Side-chain substitutions in a nanobody against glutaconyl-CoA decarboxylase subunit gamma

The starting design is a 124-residue nanobody that sits across several strands and adjoining loops of the gamma subunit of glutaconyl-CoA decarboxylase from Clostridia. The structures and binding effects described here may be plausible, but all are computed and none is measured.

Target sequence: MSVAVNAPMAGKLVSIDVKVGDKVKKNDPLATLEAMKMFIKVFSPADGTVAAISAEADTNVDPTKVIMTLE

Starting nanobody: QVQLQESGGGLVQPGGSLRLSCAASGFPLKRYDMSWVRQAPEKGLEWVSTIDNRGDRIYYKDSVKGRFTVSRDNAKNTLYLQMNSLKPEDAAQYYCARVLFWMFDDEIVGIDLRGQGTQVTVSS

Predicted starting complex, target first:
Amino acid sequence: MSVAVNAPMAGKLVSIDVKVGDKVKKNDPLATLEAMKMFIKVFSPADGTVAAISAEADTNVDPTKVIMTLE
Amino acid sequence: QVQLQESGGGLVQPGGSLRLSCAASGFPLKRYDMSWVRQAPEKGLEWVSTIDNRGDRIYYKDSVKGRFTVSRDNAKNTLYLQMNSLKPEDAAQYYCARVLFWMFDDEIVGIDLRGQGTQVTVSS
């Protein structure tokens, strides 16, 4: 079962805080977004293992962008 | 059970130094941005410093800049605050805090977990 993690809002993706193969729990922070002069964490929607990372740091993202997938 | 436990406070003379520690348990500190905040008697909670999950982005309140150094040891799940050149206005209960968001141009942090605090007293 694969779960997509999308950006929660438009902004700049400043870091990806996990690696492929990392085990995560629901609500763990996975990445950092810069928006409106704030640093905001992107949180895991579920327990799982990071299967792929599909976004790059220092790029602009919005809620249609999948940042990574969990299995 | 997630917890933060501060330690290292005490009584110090003006100009002195203290090193605060904050032990995190029940969650991996390495994934979270962390702040130090403080509260003096009859005052609101005041932001002191924020350090991101990797230690790459570090911000201080202007009045402590150059005197305080925040650091983290993610392998030991511990956050530190080295306080040098302490002044009477630094006396407060100090809390380490796990933050969900923070403004890098302002003193606003969104705290979802903090400890019980450790007291810092500065007097001659």

Residues are numbered sequentially along each chain, without an antibody scheme. In CDR1, Arg31 and Asp33 form salt bridges with target Asp28 and Lys41, respectively. In CDR2, Asn53 and Arg54 reach target Asp17, while Arg57 lies against target Val14 and Phe39. CDR3 runs along the target stretch from Lys37 to Phe43, combining backbone hydrogen bonds with side-chain packing. Each design below is made from, and compared with, the best one so far, which I call the working design.

The first design changes Trp102 to Phe in CDR3. The tryptophan rests on target Phe39 and shares a backbone hydrogen bond with it. Predicted stability is about the same, so the substitution is not kept. Phe102 retains the hydrogen bond but loses the packing, and binder Tyr59 now meets Phe39. These and other shifts across the interface may simply cancel.

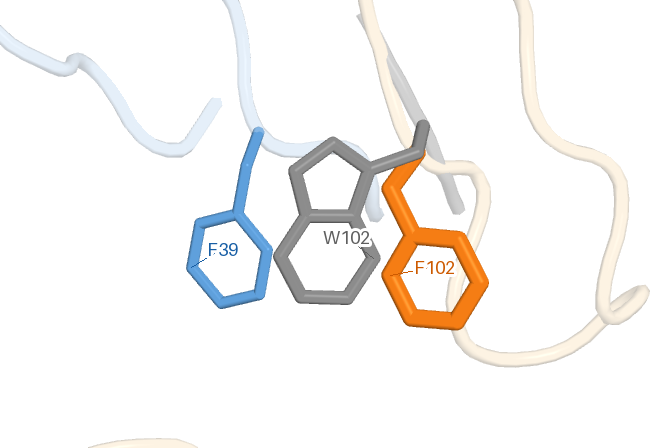
Trp102 to Phe beside target Phe39, with the old side chain in gray, the new one in orange and the target in blue. Dashes in these pictures mark polar contacts in a single prediction; the discussion ignores those that don't recur across predictions.

Next come three substitutions together: Tyr32 to Trp, Phe101 to Trp and Phe104 to Tyr. On the target, Tyr32 touches Pro29, Phe101 touches Ile40, and Phe104 lies among Glu34, Lys37, Met38 and Phe39. The combination is predicted to stabilize the complex and becomes the working design. Trp32 extends its reach to target Phe43, Trp101 adds target Met38, and Tyr104 hydrogen bonds to target Glu34, though it packs less widely. Larger rings and a new hydroxyl could all help, but their contributions cannot be separated here.

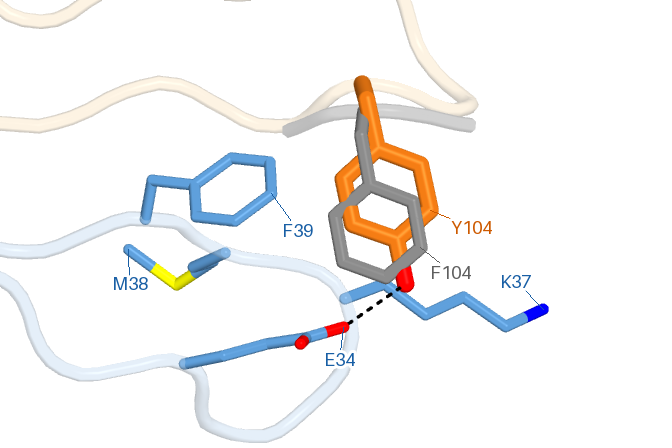
Phe104 to Tyr, with target Glu34, Lys37, Met38 and Phe39.

Asp52 to Asn removes a charge from a CDR2 residue that has no lasting contact with the target. The complex is predicted to be about as stable as before, and Asp52 stays. The asparagine also makes no steady contact, which probably explains the indifference, although neighbouring Asn53 loses its hydrogen bond to target Lys41.

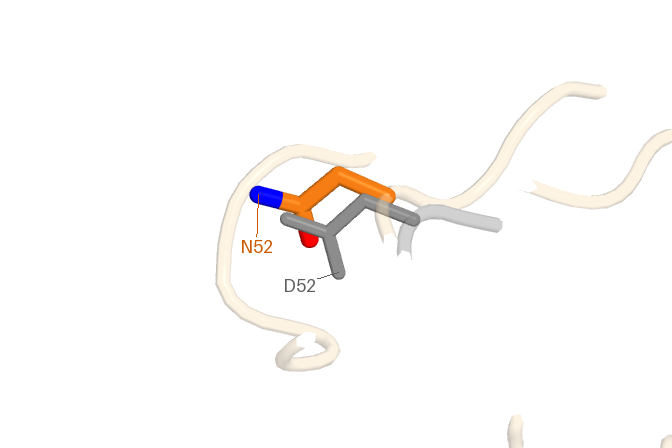
Asp52 to Asn, with no target residue near enough to be drawn.

Trp102 to Phe is now tried between Trp101 and Tyr104, with the old indole again lying on target Phe39. In this setting it is predicted to stabilize the complex, and it is carried forward. As before, the backbone bond survives and binder Tyr59 meets Phe39. In addition, Leu100 gains a backbone hydrogen bond with target Lys41, and Tyr104 settles against target Met38. The smaller ring may let the altered loop seat more closely, so its value seems to depend on its neighbours.

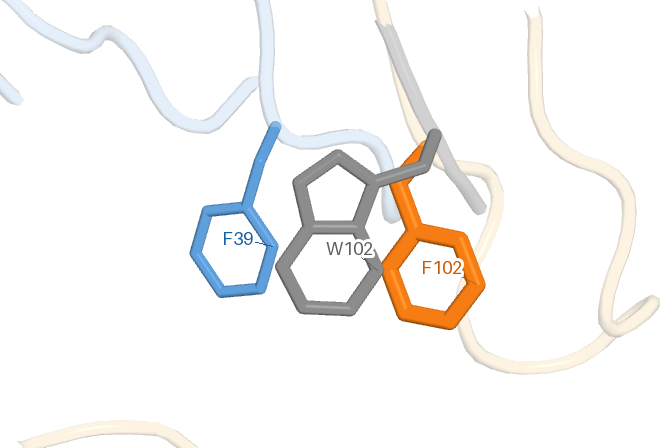
Trp102 to Phe, shown with target Phe39.

Leu100 to Asn alters the CDR3 residue that leans on target Phe43 and bonds to the backbone of target Lys41. The prediction is a destabilized complex, so leucine remains. Asn100 keeps both contacts, while Tyr104 comes away from target Met38. A polar amide is probably a poorer partner for a phenyl ring than leucine is.

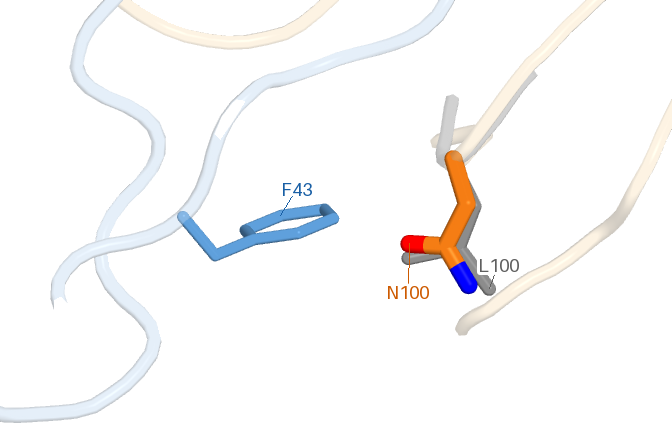
Leu100 to Asn next to target Phe43.

Another design combines Arg31 to His, Asn53 to Trp and Met103 to Asp. In the working design, Arg31 forms salt bridges with target Asp22 and Asp28, bonds to the Lys23 backbone and touches Val18 and Pro29. Asn53 hydrogen bonds to target Asp17, and Met103 contacts target Met38. Together the substitutions are predicted to destabilize the complex, and the set is dropped. His31 keeps Pro29 and bonds to the Asp17 backbone, Trp53 engages target Ser15 and Asp17, and Asp103 stays on Met38. Losing the arginine's contacts may matter, but this design cannot single out a cause.

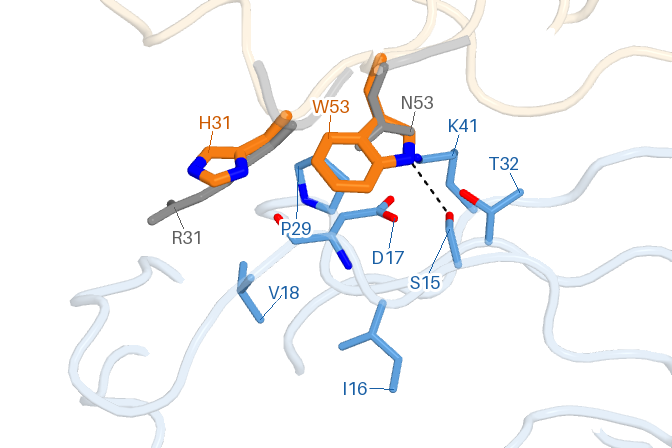
Arg31 to His and Asn53 to Trp, with target residues including Ser15, Asp17, Val18 and Pro29.

In CDR1, Trp32 to Asn replaces the ring that spans target Pro29 and Phe43. This is predicted to destabilize the complex, and Trp32 is retained. The asparagine only grazes target Pro29 and Lys41, and binder Arg31 loses its bond to the target Lys23 backbone. A short polar side chain seems unable to cover this nonpolar patch.

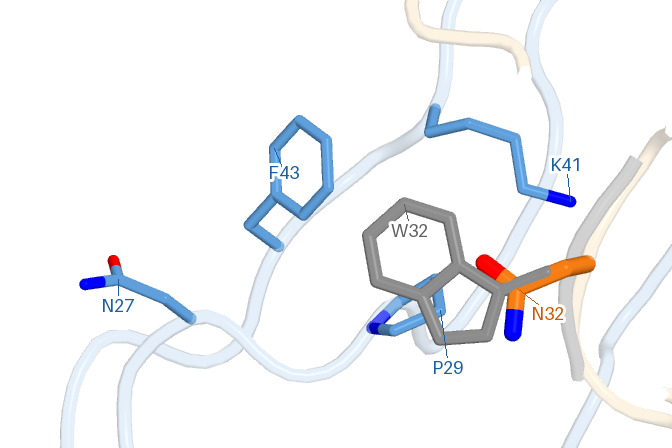
Trp32 to Asn among target Asn27, Pro29, Lys41 and Phe43.

Leu100 to Trp puts a large aromatic where leucine meets target Phe43. It is predicted to destabilize the complex and is set aside. Trp100 still touches Phe43 and keeps the backbone bond, but Tyr104 loses target Met38 and Arg31 loses target Lys23. The bulk may nudge the binder out of position. Taken with the asparagine result, this suggests a preference for a medium-sized hydrophobic residue.

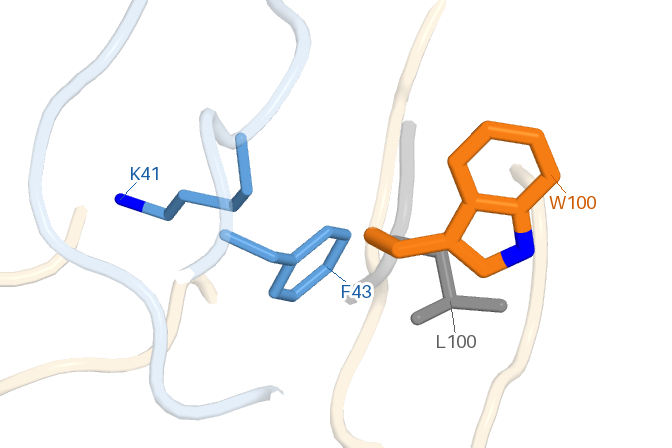
Leu100 to Trp, with target Lys41 and Phe43.

Arg31 to Thr, Asp33 to Ile and Tyr59 to Val are made together. Arg31 pairs with target Asp22 and Asp28, Asp33 pairs with target Lys41, and Tyr59 in CDR2 rests on target Phe39. The design is predicted to destabilize the complex severely and is not adopted. The nanobody can no longer be placed reliably, so there are no new contacts to describe. Removing salt bridges and an aromatic contact at once may cost too much, though the share of each substitution is unknown.

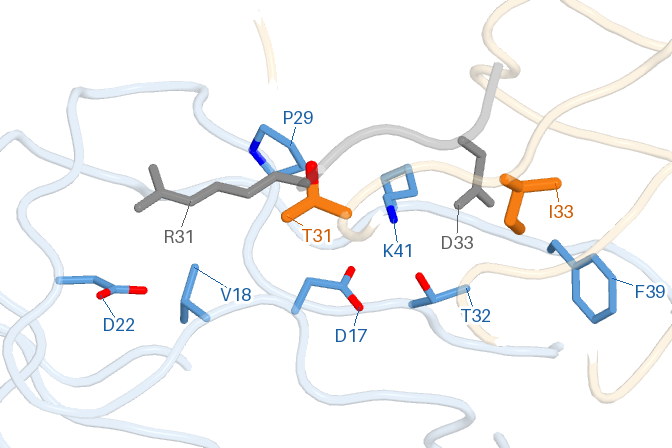
Arg31 to Thr and Asp33 to Ile, with target residues including Asp22, Pro29, Phe39 and Lys41.

Met103 to Asp is then made alone, at the CDR3 position touching target Met38. Predicted to stabilize the complex, it joins the working design. Asp103 still touches Met38, so the contacts do not explain the gain. A negative charge near target Lys37 could help, but no salt bridge appears. The result suggests that the earlier loss in the design containing Asp103 involves the accompanying substitutions.

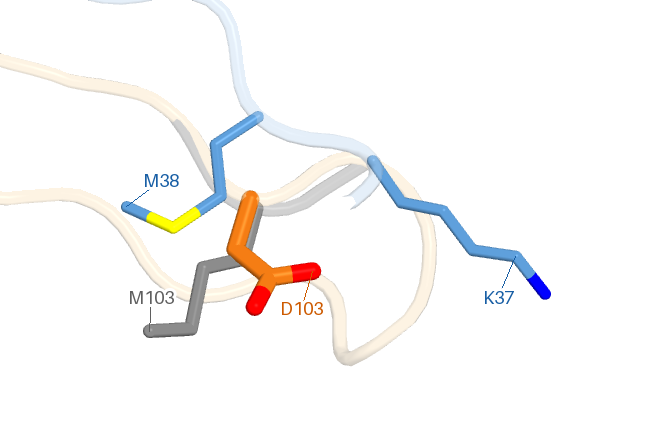
Met103 to Asp beside target Lys37 and Met38.

In CDR2, Arg57 to Tyr changes a side chain that lies against target Phe39. The substitution is predicted to destabilize the complex, leaving the working design as it is. Tyr57 contacts target Val14 instead, which apparently does not replace what the long, flexible arginine offers at Phe39.

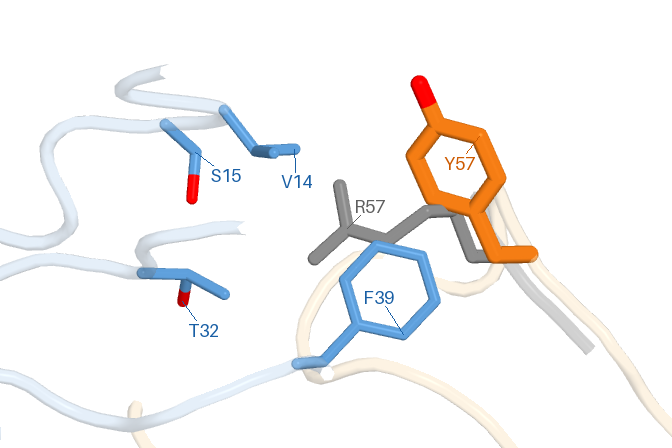
Arg57 to Tyr, with target Val14, Ser15, Thr32 and Phe39.

Tyr104 to Lys brings a positive charge to the position that hydrogen bonds to target Glu34. The tyrosine also packs against that glutamate and target Lys37, Met38 and Phe39, and pairs with the Lys37 backbone. A large destabilization is predicted, so Tyr104 stays. Lys104 keeps only Phe39 and forms no salt bridge with Glu34, while binder Asp105 loses target Lys37. The ring probably anchors this part of CDR3 in a way that a flexible chain cannot.

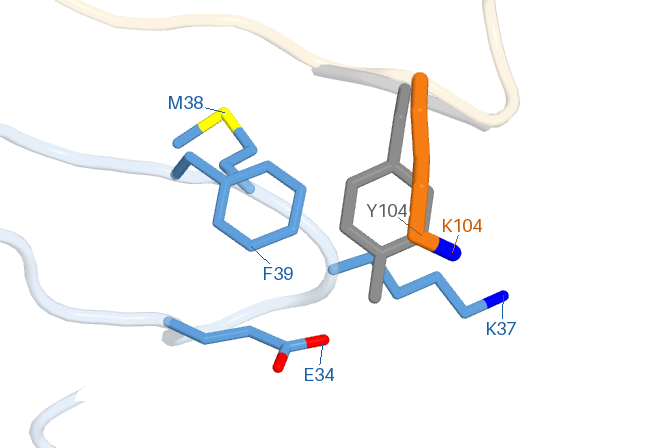
Tyr104 to Lys among target Glu34, Lys37, Met38 and Phe39.

Asn53 to Glu lengthens and charges a CDR2 residue that now only brushes target Asp17 and Lys41. The change is predicted to destabilize the complex and is discarded. Glu53 gains a salt bridge with Lys41 and a hydrogen bond to target Ser15, but it also sits close to Asp17. Repulsion between the carboxylates likely outweighs the added contacts.

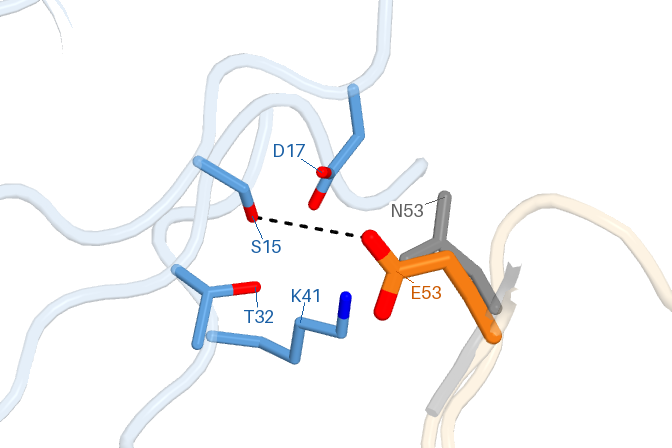
Asn53 to Glu, with target Ser15, Asp17, Thr32 and Lys41.

With Trp101 to Ile, a branched aliphatic residue replaces the ring covering target Met38 and Ile40. The complex is predicted to be destabilized, and the tryptophan is kept. Ile101 touches the same residues, but adjacent Leu100 loses its backbone bond with target Lys41. Isoleucine may bury less surface or shift the loop's backbone.

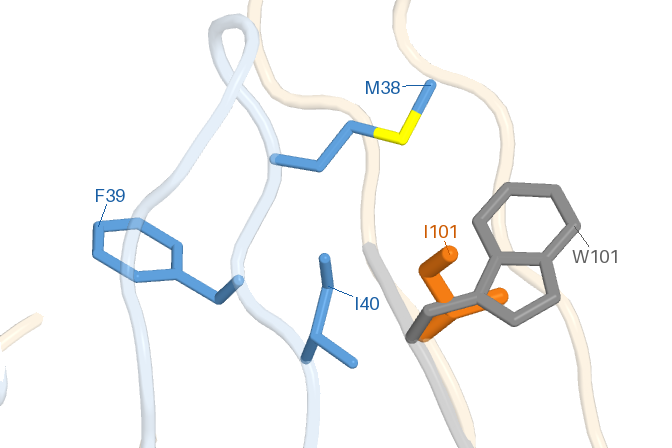
Trp101 to Ile alongside target Met38, Phe39 and Ile40.

Arg31 to His is tested by itself, replacing the arginine that reaches target Val18, Asp22, Lys23, Asp28 and Pro29. This design is predicted to destabilize the complex and goes no further. His31 touches Pro29 and makes a hydrogen bond through its backbone to target Lys41. The mostly neutral, polar ring seems to offer too little in exchange for the salt bridges.

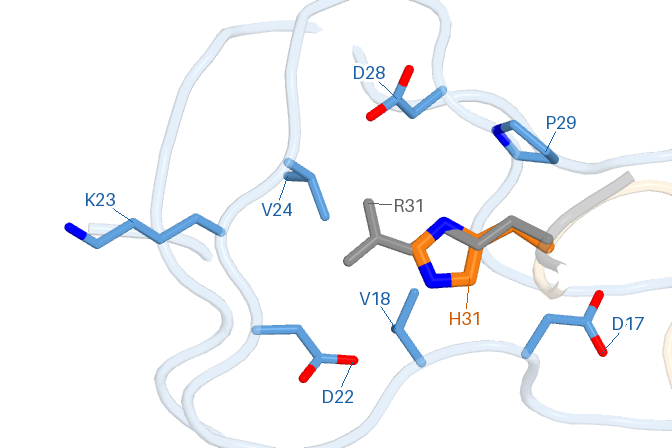
Arg31 to His, with target residues including Val18, Asp22, Lys23, Asp28 and Pro29.

Arg57 to Ile places a compact hydrophobic residue where arginine meets target Phe39. Destabilization is predicted, so Arg57 remains. Ile57 still contacts Phe39, and the contacts alone give no explanation. Since tyrosine also fares worse, arginine's reach or its positive charge beside the aromatic ring may matter.

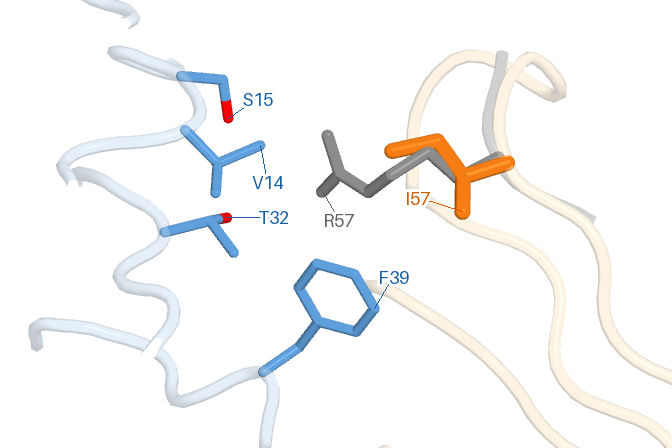
Arg57 to Ile near target Val14, Ser15, Thr32 and Phe39.

Arg31 to Leu puts an aliphatic side chain at the CDR1 position that pairs with target Asp22 and Asp28 and touches Val18, Lys23 and Pro29. It is predicted to stabilize the complex and enters the working design. Leu31 simply packs against Asp28 and Pro29. Exposed salt bridges often contribute little because their charges must shed water, and leucine may fit beside the proline better than either arginine or histidine.

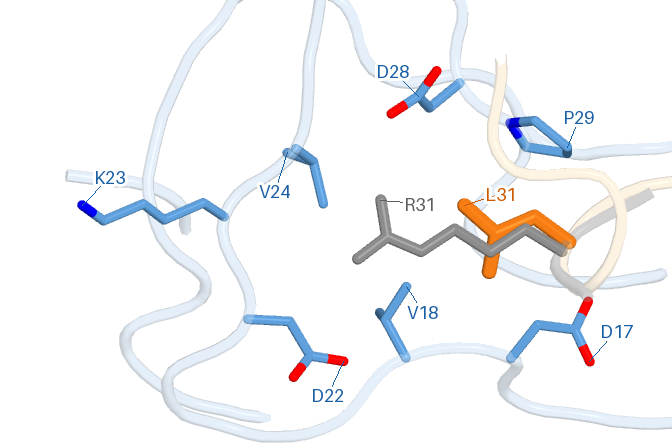
Arg31 to Leu, with target residues including Val18, Asp22, Lys23, Asp28 and Pro29.

The best design of the series carries Arg31 to Leu, Tyr32 to Trp, Phe101 to Trp, Trp102 to Phe, Met103 to Asp and Phe104 to Tyr. Its complex is predicted to be far more stable than the starting one, and its interface is modelled with confidence.

Final nanobody: QVQLQESGGGLVQPGGSLRLSCAASGFPLKLWDMSWVRQAPEKGLEWVSTIDNRGDRIYYKDSVKGRFTVSRDNAKNTLYLQMNSLKPEDAAQYYCARVLWFDYDDEIVGIDLRGQGTQVTVSS

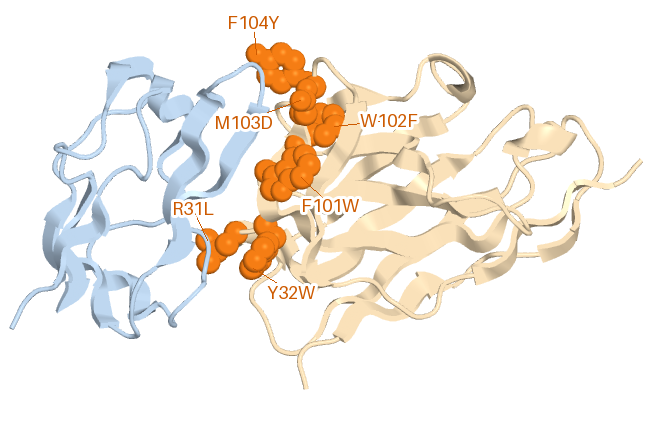
The whole final complex, with the target in pale blue, the binder in pale orange and the side chains that differ from the start as orange spheres.

The predictions favor a binder whose CDR3 pairs with the target backbone at Lys37, Phe39 and Lys41, through binder positions 104, 102 and 100. Along that loop they favor a medium hydrophobic residue at 100 against target Phe43, a broad aromatic at 101 over target Met38 and Ile40, and a tyrosine at 104 that both packs and bonds to target Glu34. Phenylalanine is preferred at 102 once the other aromatic substitutions are present, and aspartate is preferred to methionine at 103.

Outside CDR3, they favor leucine at 31 and tryptophan at 32 around target Pro29, and arginine at 57 on target Phe39. Asp33 against target Lys41 and Tyr59 against Phe39 look worth keeping, although neither is varied alone. They argue against small polar residues on the nonpolar patches at binder positions 32 and 100, extra bulk at 100, histidine at 31, an acid at 53 beside target Asp17, and trading away the rings at 101 and especially 104.